# A minibinder against a Caenorhabditis F-box associated domain-containing protein

Target sequence: MNMFPFAESDVIKILKSWTTESSIRTLSLTFDLAGSIEDFGAKMVEINARPVQEAAFLMKLHRRRRYVRSAWLLVQNNTGVEVLVTVGSYTHNGTHKDFLMRDEFELAPENR

Starting binder sequence: MPKYRLKTENGKEFEVIAAKPLSPSIEKDLIKILDLAPSRNESPVLVLEDKDGDSFFIIVRPV

Predicted starting complex, target first:
């Protein structure tokens, strides 16, 4: 089965569109990172995402927290809905990254 | 598995196979995603959830 990733630019466009209007509260996909994770982070800041540290997704099963290293907070303009966005490694390809955006998360108190 | 033929605003058509029937809001948002992504001879896979916690595993094929 051929599972082709999105381009990084597609992901940025999707997130920008989400900030204006969307009912989506979780989005999971894979994409090709065009450069460094730092370069990706700069593009996230350009769309008004805020980098955060000490963040975790709230997992539905067993109410466990999944701590993440590279994360951004993104806020939807009209609704104030907040999502945490993270990028992780895809095990089968070095440039393919797992993308997760989700509205069930926790931030450390100093980042709230 | 429900199958849809979705047409984007730029005129591209996609066959979408979902694990369960798409809600109108998810269908609208999926169409926006497909319209934003460049034309590809590819079959991307998405997982989406809406505000009610309904999850949709979606396979997309260009027509």
């Amino acid at each position: 089965m051929n599972m082709f990733p999105f381009a990084e630019s597609d992901v940025i466009k999707i997130l920008k569109s989400w900030t204006t209007e969307s009912s989506i509260r979780t989005l999971s996909l894979t994409f090709d990172l065009a450069g460094s994770i730092e370069d990706f982070g700069a593009k996230m800041v350009e769309i008004n995402a805020r980098p955060v540290q000490e963040a975790a997704f709230l997992m539905k099963l067993h109410r466990r927290r999944r701590y993440v290293r590279s994360a951004w907070l993104l806020v939807q303009n009209n609704t104030g809905v907040e999502v945490l966005v993270t990028v992780g490694s895809y095990t089968h390809n070095g440039t393919h990254k797992d993308f997760l955006m989700r509205d069930e998360f926790e931030l450390a108190p100093e980042n709230r | 598995m429900p199958k849809y033929r979705l047409k984007t605003e730029n005129g591209k058509e996609f066959e979408v196979i979902a694990a369960k029937p798409l809600s109108p809001s998810i269908e609208k948002d999926l169409i926006k995603i497909l319209d934003l992504a460049p034309s590809r001879n590819e079959s991307p896979v998405l997982v989406l959830e809406d505000k009610d916690g309904d999850s949709f595993f979606i396979i997309v094929r260009p027509v």

The site on this F-box associated domain-containing protein spanned its N-terminal residues, a helix carrying Asp10, Lys13, Ile14 and Ser17, and a strand running from Arg25 to Leu29. The 63-residue binder laid its helix 1 against the target helix and the loop after it, and paired its strand 3 with the target strand. All structures and effects on binding described here came from computational prediction, not from experiment. Each mutant was built on, and compared with, the best design up to that point, called the working design.

## The strand pairing and the helix beside it

The edit E49D was predicted to be harmless. Binder Glu49, in strand 3, had formed salt bridges with target Lys60 and Arg102 and a side-chain hydrogen bond to Thr26. Aspartate, one carbon shorter, lost these but kept the backbone pairing with Arg25 and Thr26. The contacts did not explain why the loss cost so little, and the edit was not kept.

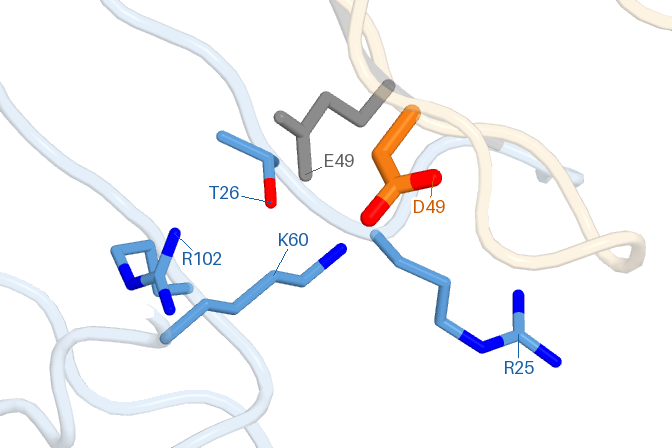
E49D near target Arg25, Thr26, Lys60 and Arg102, with the old side chain gray, the new one orange and target residues blue. The close-ups each come from a single predicted structure, whose polar contacts are dashed; the text goes by what most predictions agree on, which may be fewer bonds.

Predicted affinity increased with K32N. In binder helix 1, Lys32 had hydrogen-bonded to the backbone of target Glu21, whereas Asn32 bonded to Ser17. A short, neutral amide probably suited the nearby hydroxyl better than a long, flexible lysine suited the loop. This mutant became the working design.

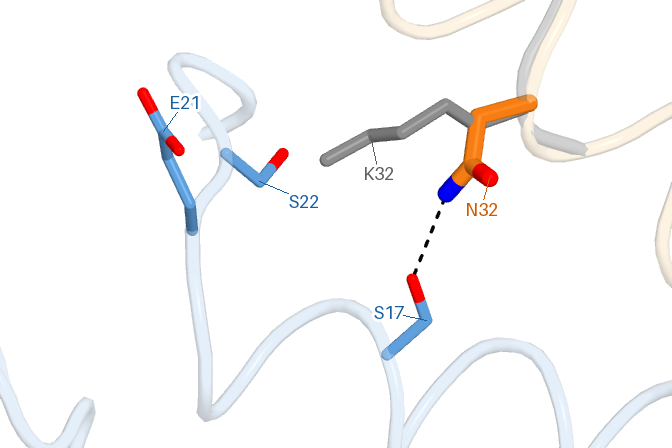
K32N with target Ser17, Glu21 and Ser22.

Made again on this background, E49D ranked lower. Binder Asp49 held a salt bridge to target Arg102, but lost the one to Lys60 and the side-chain bond to Thr26. Elsewhere, binder Asp29 lost a hydrogen bond to target Ser23, and binder Ala37 left target Phe6 and Asp10. Glutamate's reach may help, though the earlier neutral result suggests that its value depends on context. Glu49 stayed.

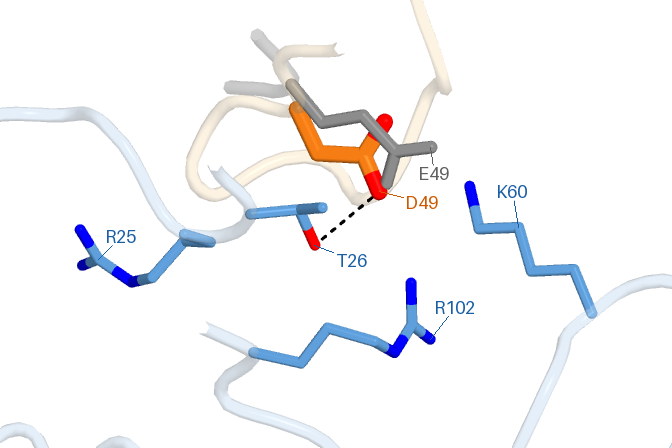
E49D with target Arg25, Thr26, Lys60 and Arg102.

I26V/N32V/E49F was strongly disfavored by the calculation. No reliable bound arrangement emerged, so the new contacts could not be read. Binder Ile26 had only grazed target Ser23 and Ile24, but Asn32 and Glu49 had made polar bonds that valine and phenylalanine side chains cannot form. That loss was a plausible cause, although no single edit could be blamed.

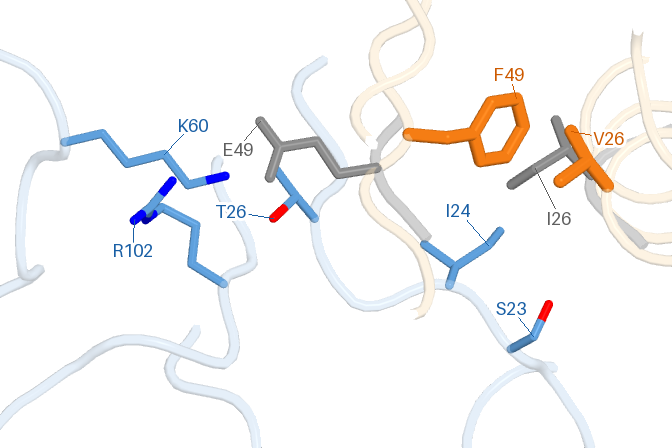
E49F and I26V with target Ser23, Ile24, Thr26, Lys60 and Arg102.

The mutant L36W/R40H/G53W was expected to be a much weaker binder, and its placement on the target was also uncertain. Binder Leu36 had rested against target Lys13, Arg40 had skimmed the stretch from Phe4 to Asp10, and the backbone of Gly53 had hydrogen-bonded to target Lys60. Bulky tryptophans may have crowded the interface, but the edits were not separated. Neither triple mutant was carried forward.

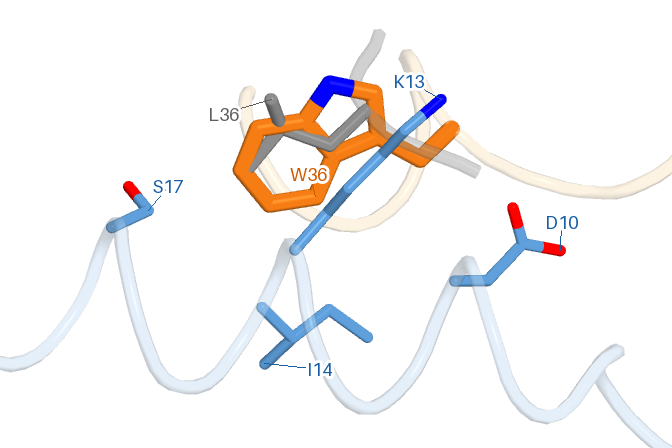
L36W with target Asp10, Lys13, Ile14 and Ser17.

## Side chains along strand 3

L48I left predicted affinity about the same. Like the leucine before it, binder Ile48 lay against target Ile24 and Leu27. This hydrophobic patch apparently accepted either branching pattern, and the working design retained Leu48.

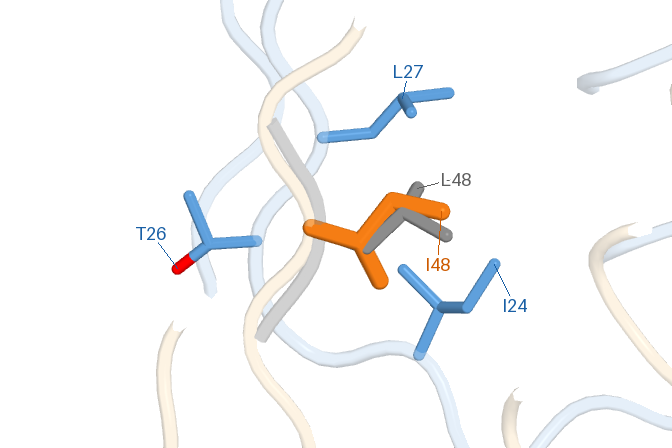
L48I with target Ile24, Thr26 and Leu27.

P44Q ranked far higher and became the working design. Binder Pro44 had contacted target Phe6. Gln44 kept that contact, extended to Phe4 and hydrogen-bonded to the backbone of Pro5, while neighboring binder Ser43 gained a backbone hydrogen bond with target Phe4. Proline lacks an amide hydrogen and restricts the backbone, so replacing it probably let strand 3 pair with the target's N-terminal strand. The longer side chain may have contributed too.

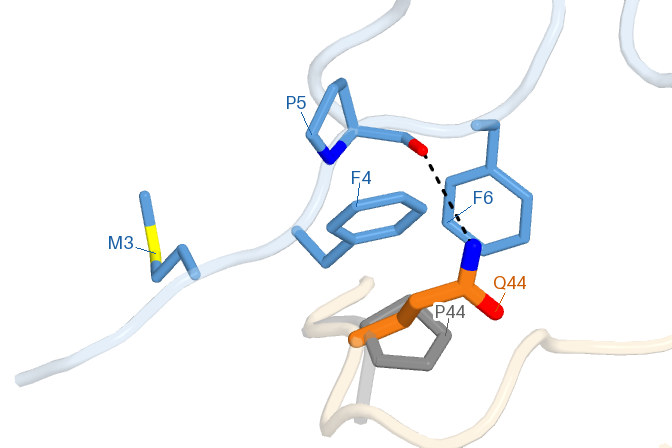
P44Q with target Met3, Phe4, Pro5 and Phe6.

## Polar contacts of the helix and strand

The calculation disfavored N32D, and Asn32 stayed. Binder Asn32 had hydrogen-bonded to target Ser17, but aspartate found no lasting partner, and binder Asp29 lost its bond to the backbone of target Ser23. Aspartate resembles asparagine in shape, yet its side chain cannot donate a hydrogen bond, and its charge may have been unwelcome near binder Asp29 and target Glu21.

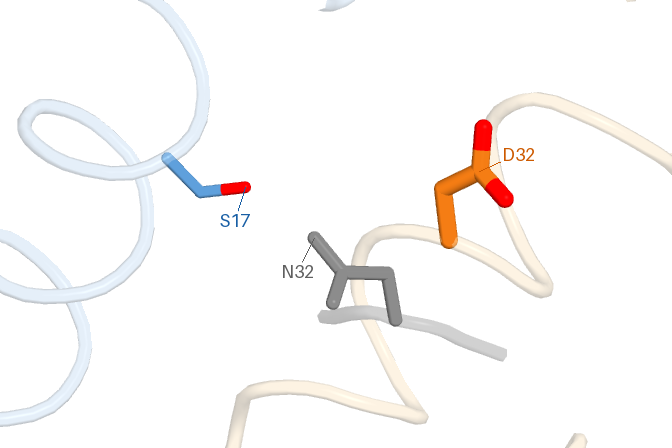
N32D with target Ser17.

Predicted affinity decreased sharply with N32D/L36N/E49M, which was set aside. Binder Asp32 only brushed target Ser17, and Asn36 offered a polar group to Lys13 in place of leucine. Met49 preserved the backbone pairing but lost the side-chain bond to target Thr26 and the salt bridges to Lys60 and Arg102. Binder Gln44 also lost its bond to target Pro5, and Leu48 left Ile24. N32D had been unfavorable alone, but the share of the other edits remained unknown.

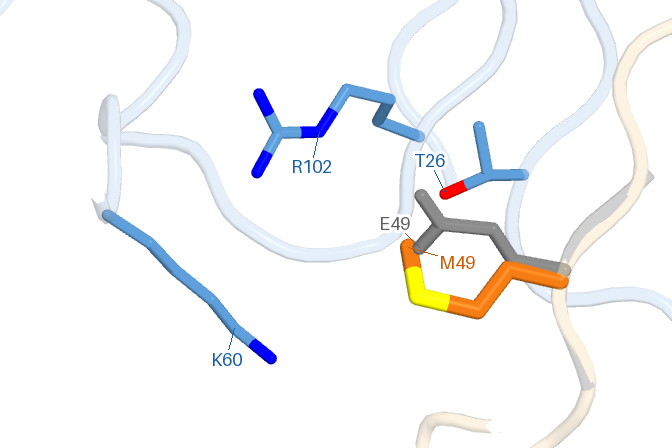
E49M with target Thr26, Lys60 and Arg102.

## Strand 3 and the loop leading into it

E42G/L46V/V47Y was predicted to be helpful, and all three edits entered the working design. Binder Tyr47 kept valine's backbone bond with target Ser28 and added side-chain contact with Thr26 and Ser28. The smaller Val46 still met target Phe6 but no longer Leu29, and Gly42 largely gave up glutamate's contact with Phe4. Elsewhere, binder Arg40 gained a salt bridge with target Asp10, Asp29 bonded to Ser22, and Ser43 met Met1. The ring may have covered more of the target strand, or glycine may have let the loop settle, but no edit was tested alone.

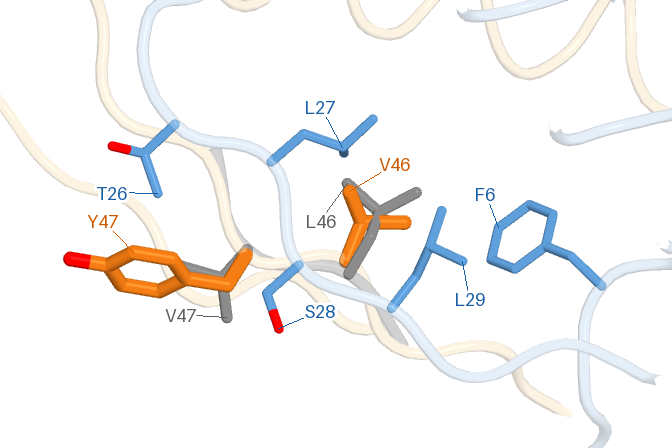
V47Y and L46V with target Phe6, Thr26, Leu27, Ser28 and Leu29.

## The helix face and the flanking strands

L36A/V45K/S55E ranked lower and was not kept. Binder Ala36 still touched target Lys13 and Ile14, as leucine had. Lys45 exchanged valine's contact with target Met3 for glancing ones, and Glu55 just reached target Lys60, where serine had had no regular partner. The hydrogen bonds from binder Asn32 to target Ser17 and from Glu49 to Thr26 disappeared. This mutant alone could not show which edit mattered.

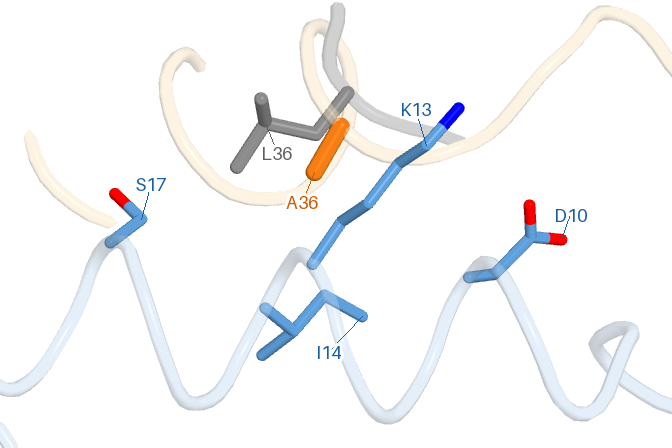
L36A with target Asp10, Lys13, Ile14 and Ser17.

On its own, L36A was predicted to be harmful, so it could have accounted for the preceding decline. Binder Ala36 again retained target Lys13 and Ile14 as neighbors, and the bond from binder Asn32 to target Ser17 again vanished. A methyl group buries less surface than leucine, which probably also helped position the helix for that bond. Leu36 stayed.

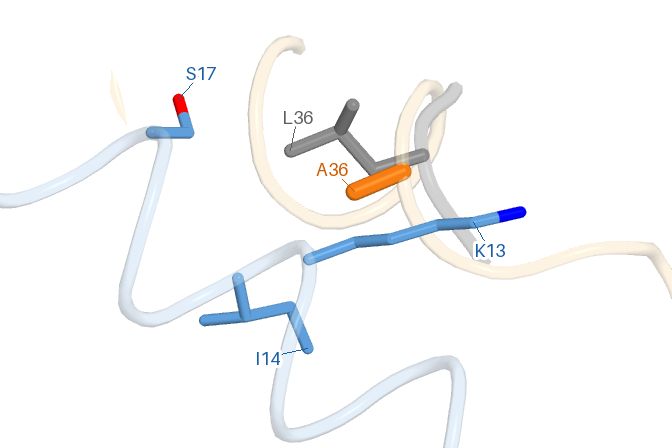
L36A with target Lys13, Ile14 and Ser17.

The calculation neither favored nor disfavored S43P. Binder Ser43 had touched target Met1 and made backbone bonds with Asn2 and Phe4. Proline lost the Asn2 bond, consistent with its missing amide hydrogen, but kept the Phe4 bond and lay against Met1, Met3 and Phe4. Added nonpolar contact may have offset the loss, along with binder Ile59's departure from Met1. Serine was retained.

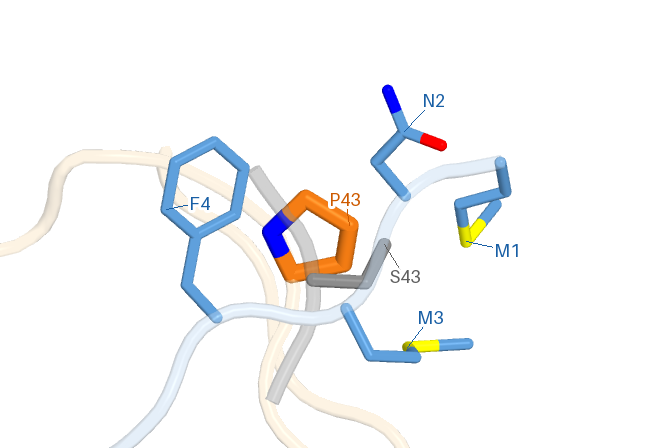
S43P with target Met1, Asn2, Met3 and Phe4.

With I33T, the design was expected to be a far weaker binder, and Ile33 stayed. Binder Thr33 still contacted target Ile14, but binder Asn32 lost target Ser17, Ala37 lost Phe6, and Arg40 lost its salt bridge to Asp10. A smaller side chain bearing a hydroxyl probably fitted this hydrophobic surface poorly and unsettled the helix.

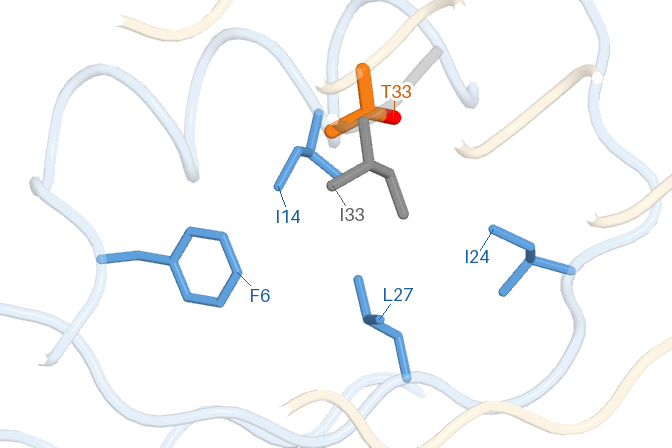
I33T with target Phe6, Ile14, Ile24 and Leu27.

V45K by itself was predicted to be harmless. Binder Val45 had sat against target Met3, whereas lysine only skimmed Met3, Phe6, Ser28 and Leu29. The valine contact therefore seemed dispensable, though the edit brought no gain and was not adopted.

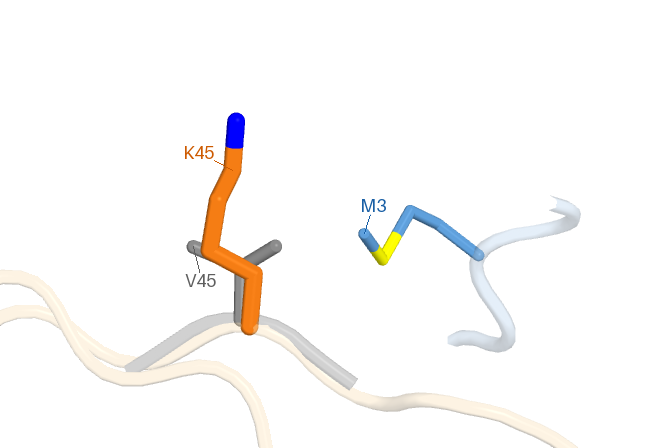
V45K with target Met3.

S55E ranked about level with the working design and was likewise left out. In binder strand 4, glutamate made slight contact with target Lys60, which serine had not, but formed no salt bridge. Binder Ala37 lost target Phe6, Arg40 lost its bridge to Asp10, and Glu49 lost its hydrogen bond to Thr26, so these contacts were apparently not essential. With V45K also neutral, L36A was the likeliest cause of the decline in L36A/V45K/S55E.

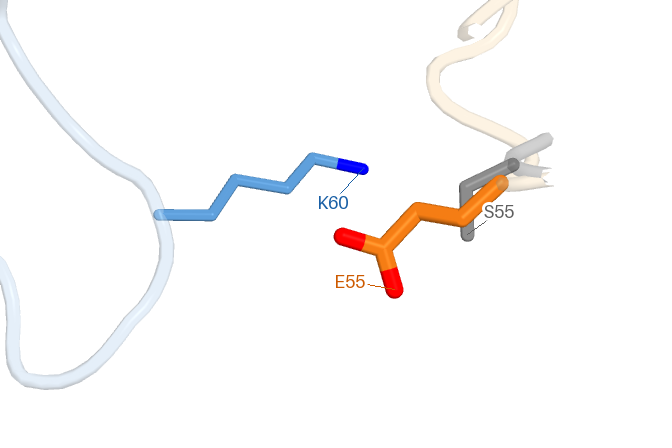
S55E with target Lys60.

## The whole interface

The best design carried K32N/E42G/P44Q/L46V/V47Y. It ranked far higher than the start, and its interface was predicted with confidence.

Final binder sequence: MPKYRLKTENGKEFEVIAAKPLSPSIEKDLINILDLAPSRNGSQVVYLEDKDGDSFFIIVRPV

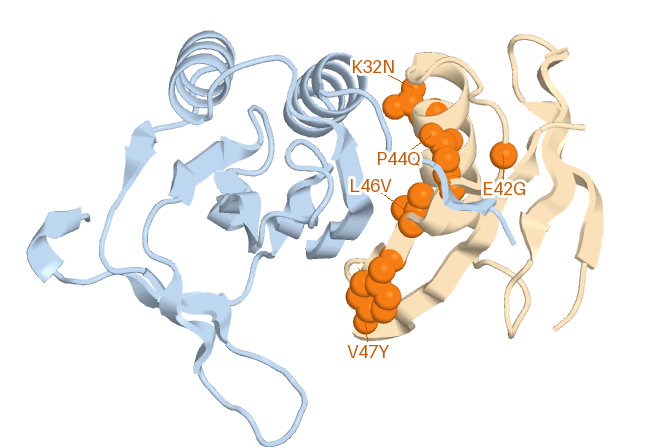
The final complex, with the target pale blue, the binder pale orange and side chains that differ from the start as orange spheres.

Against the target helix, the predictions favored substantial aliphatic side chains, with binder Ile33 on target Ile14 and Leu36 on Lys13 and Ile14. Beside them, they favored a neutral amide at binder position 32 for target Ser17, while binder Asp29 bonded to the serines of the target loop.

Along strand 3, they favored backbone pairing with both the target's N-terminal strand and its Arg25–Ser28 segment. Glutamine was much preferred to proline at binder position 44, against target Phe4 and Phe6, although proline was tolerated at 43. Leucine or isoleucine at 48 suited target Ile24 and Leu27. Glutamate at 49 reached target Lys60 and Arg102 and was never bettered, while Gly42, Val46 and Tyr47 were supported only as a set. Positions 45 and 55 each accepted a charged replacement.

The predictions argued against threonine at 33, alanine at 36, aspartate at 32 and, less consistently, aspartate at 49. They also disfavored the combinations that put tryptophans at 36 and 53, or that removed the polar bonds of 32 and 49 together.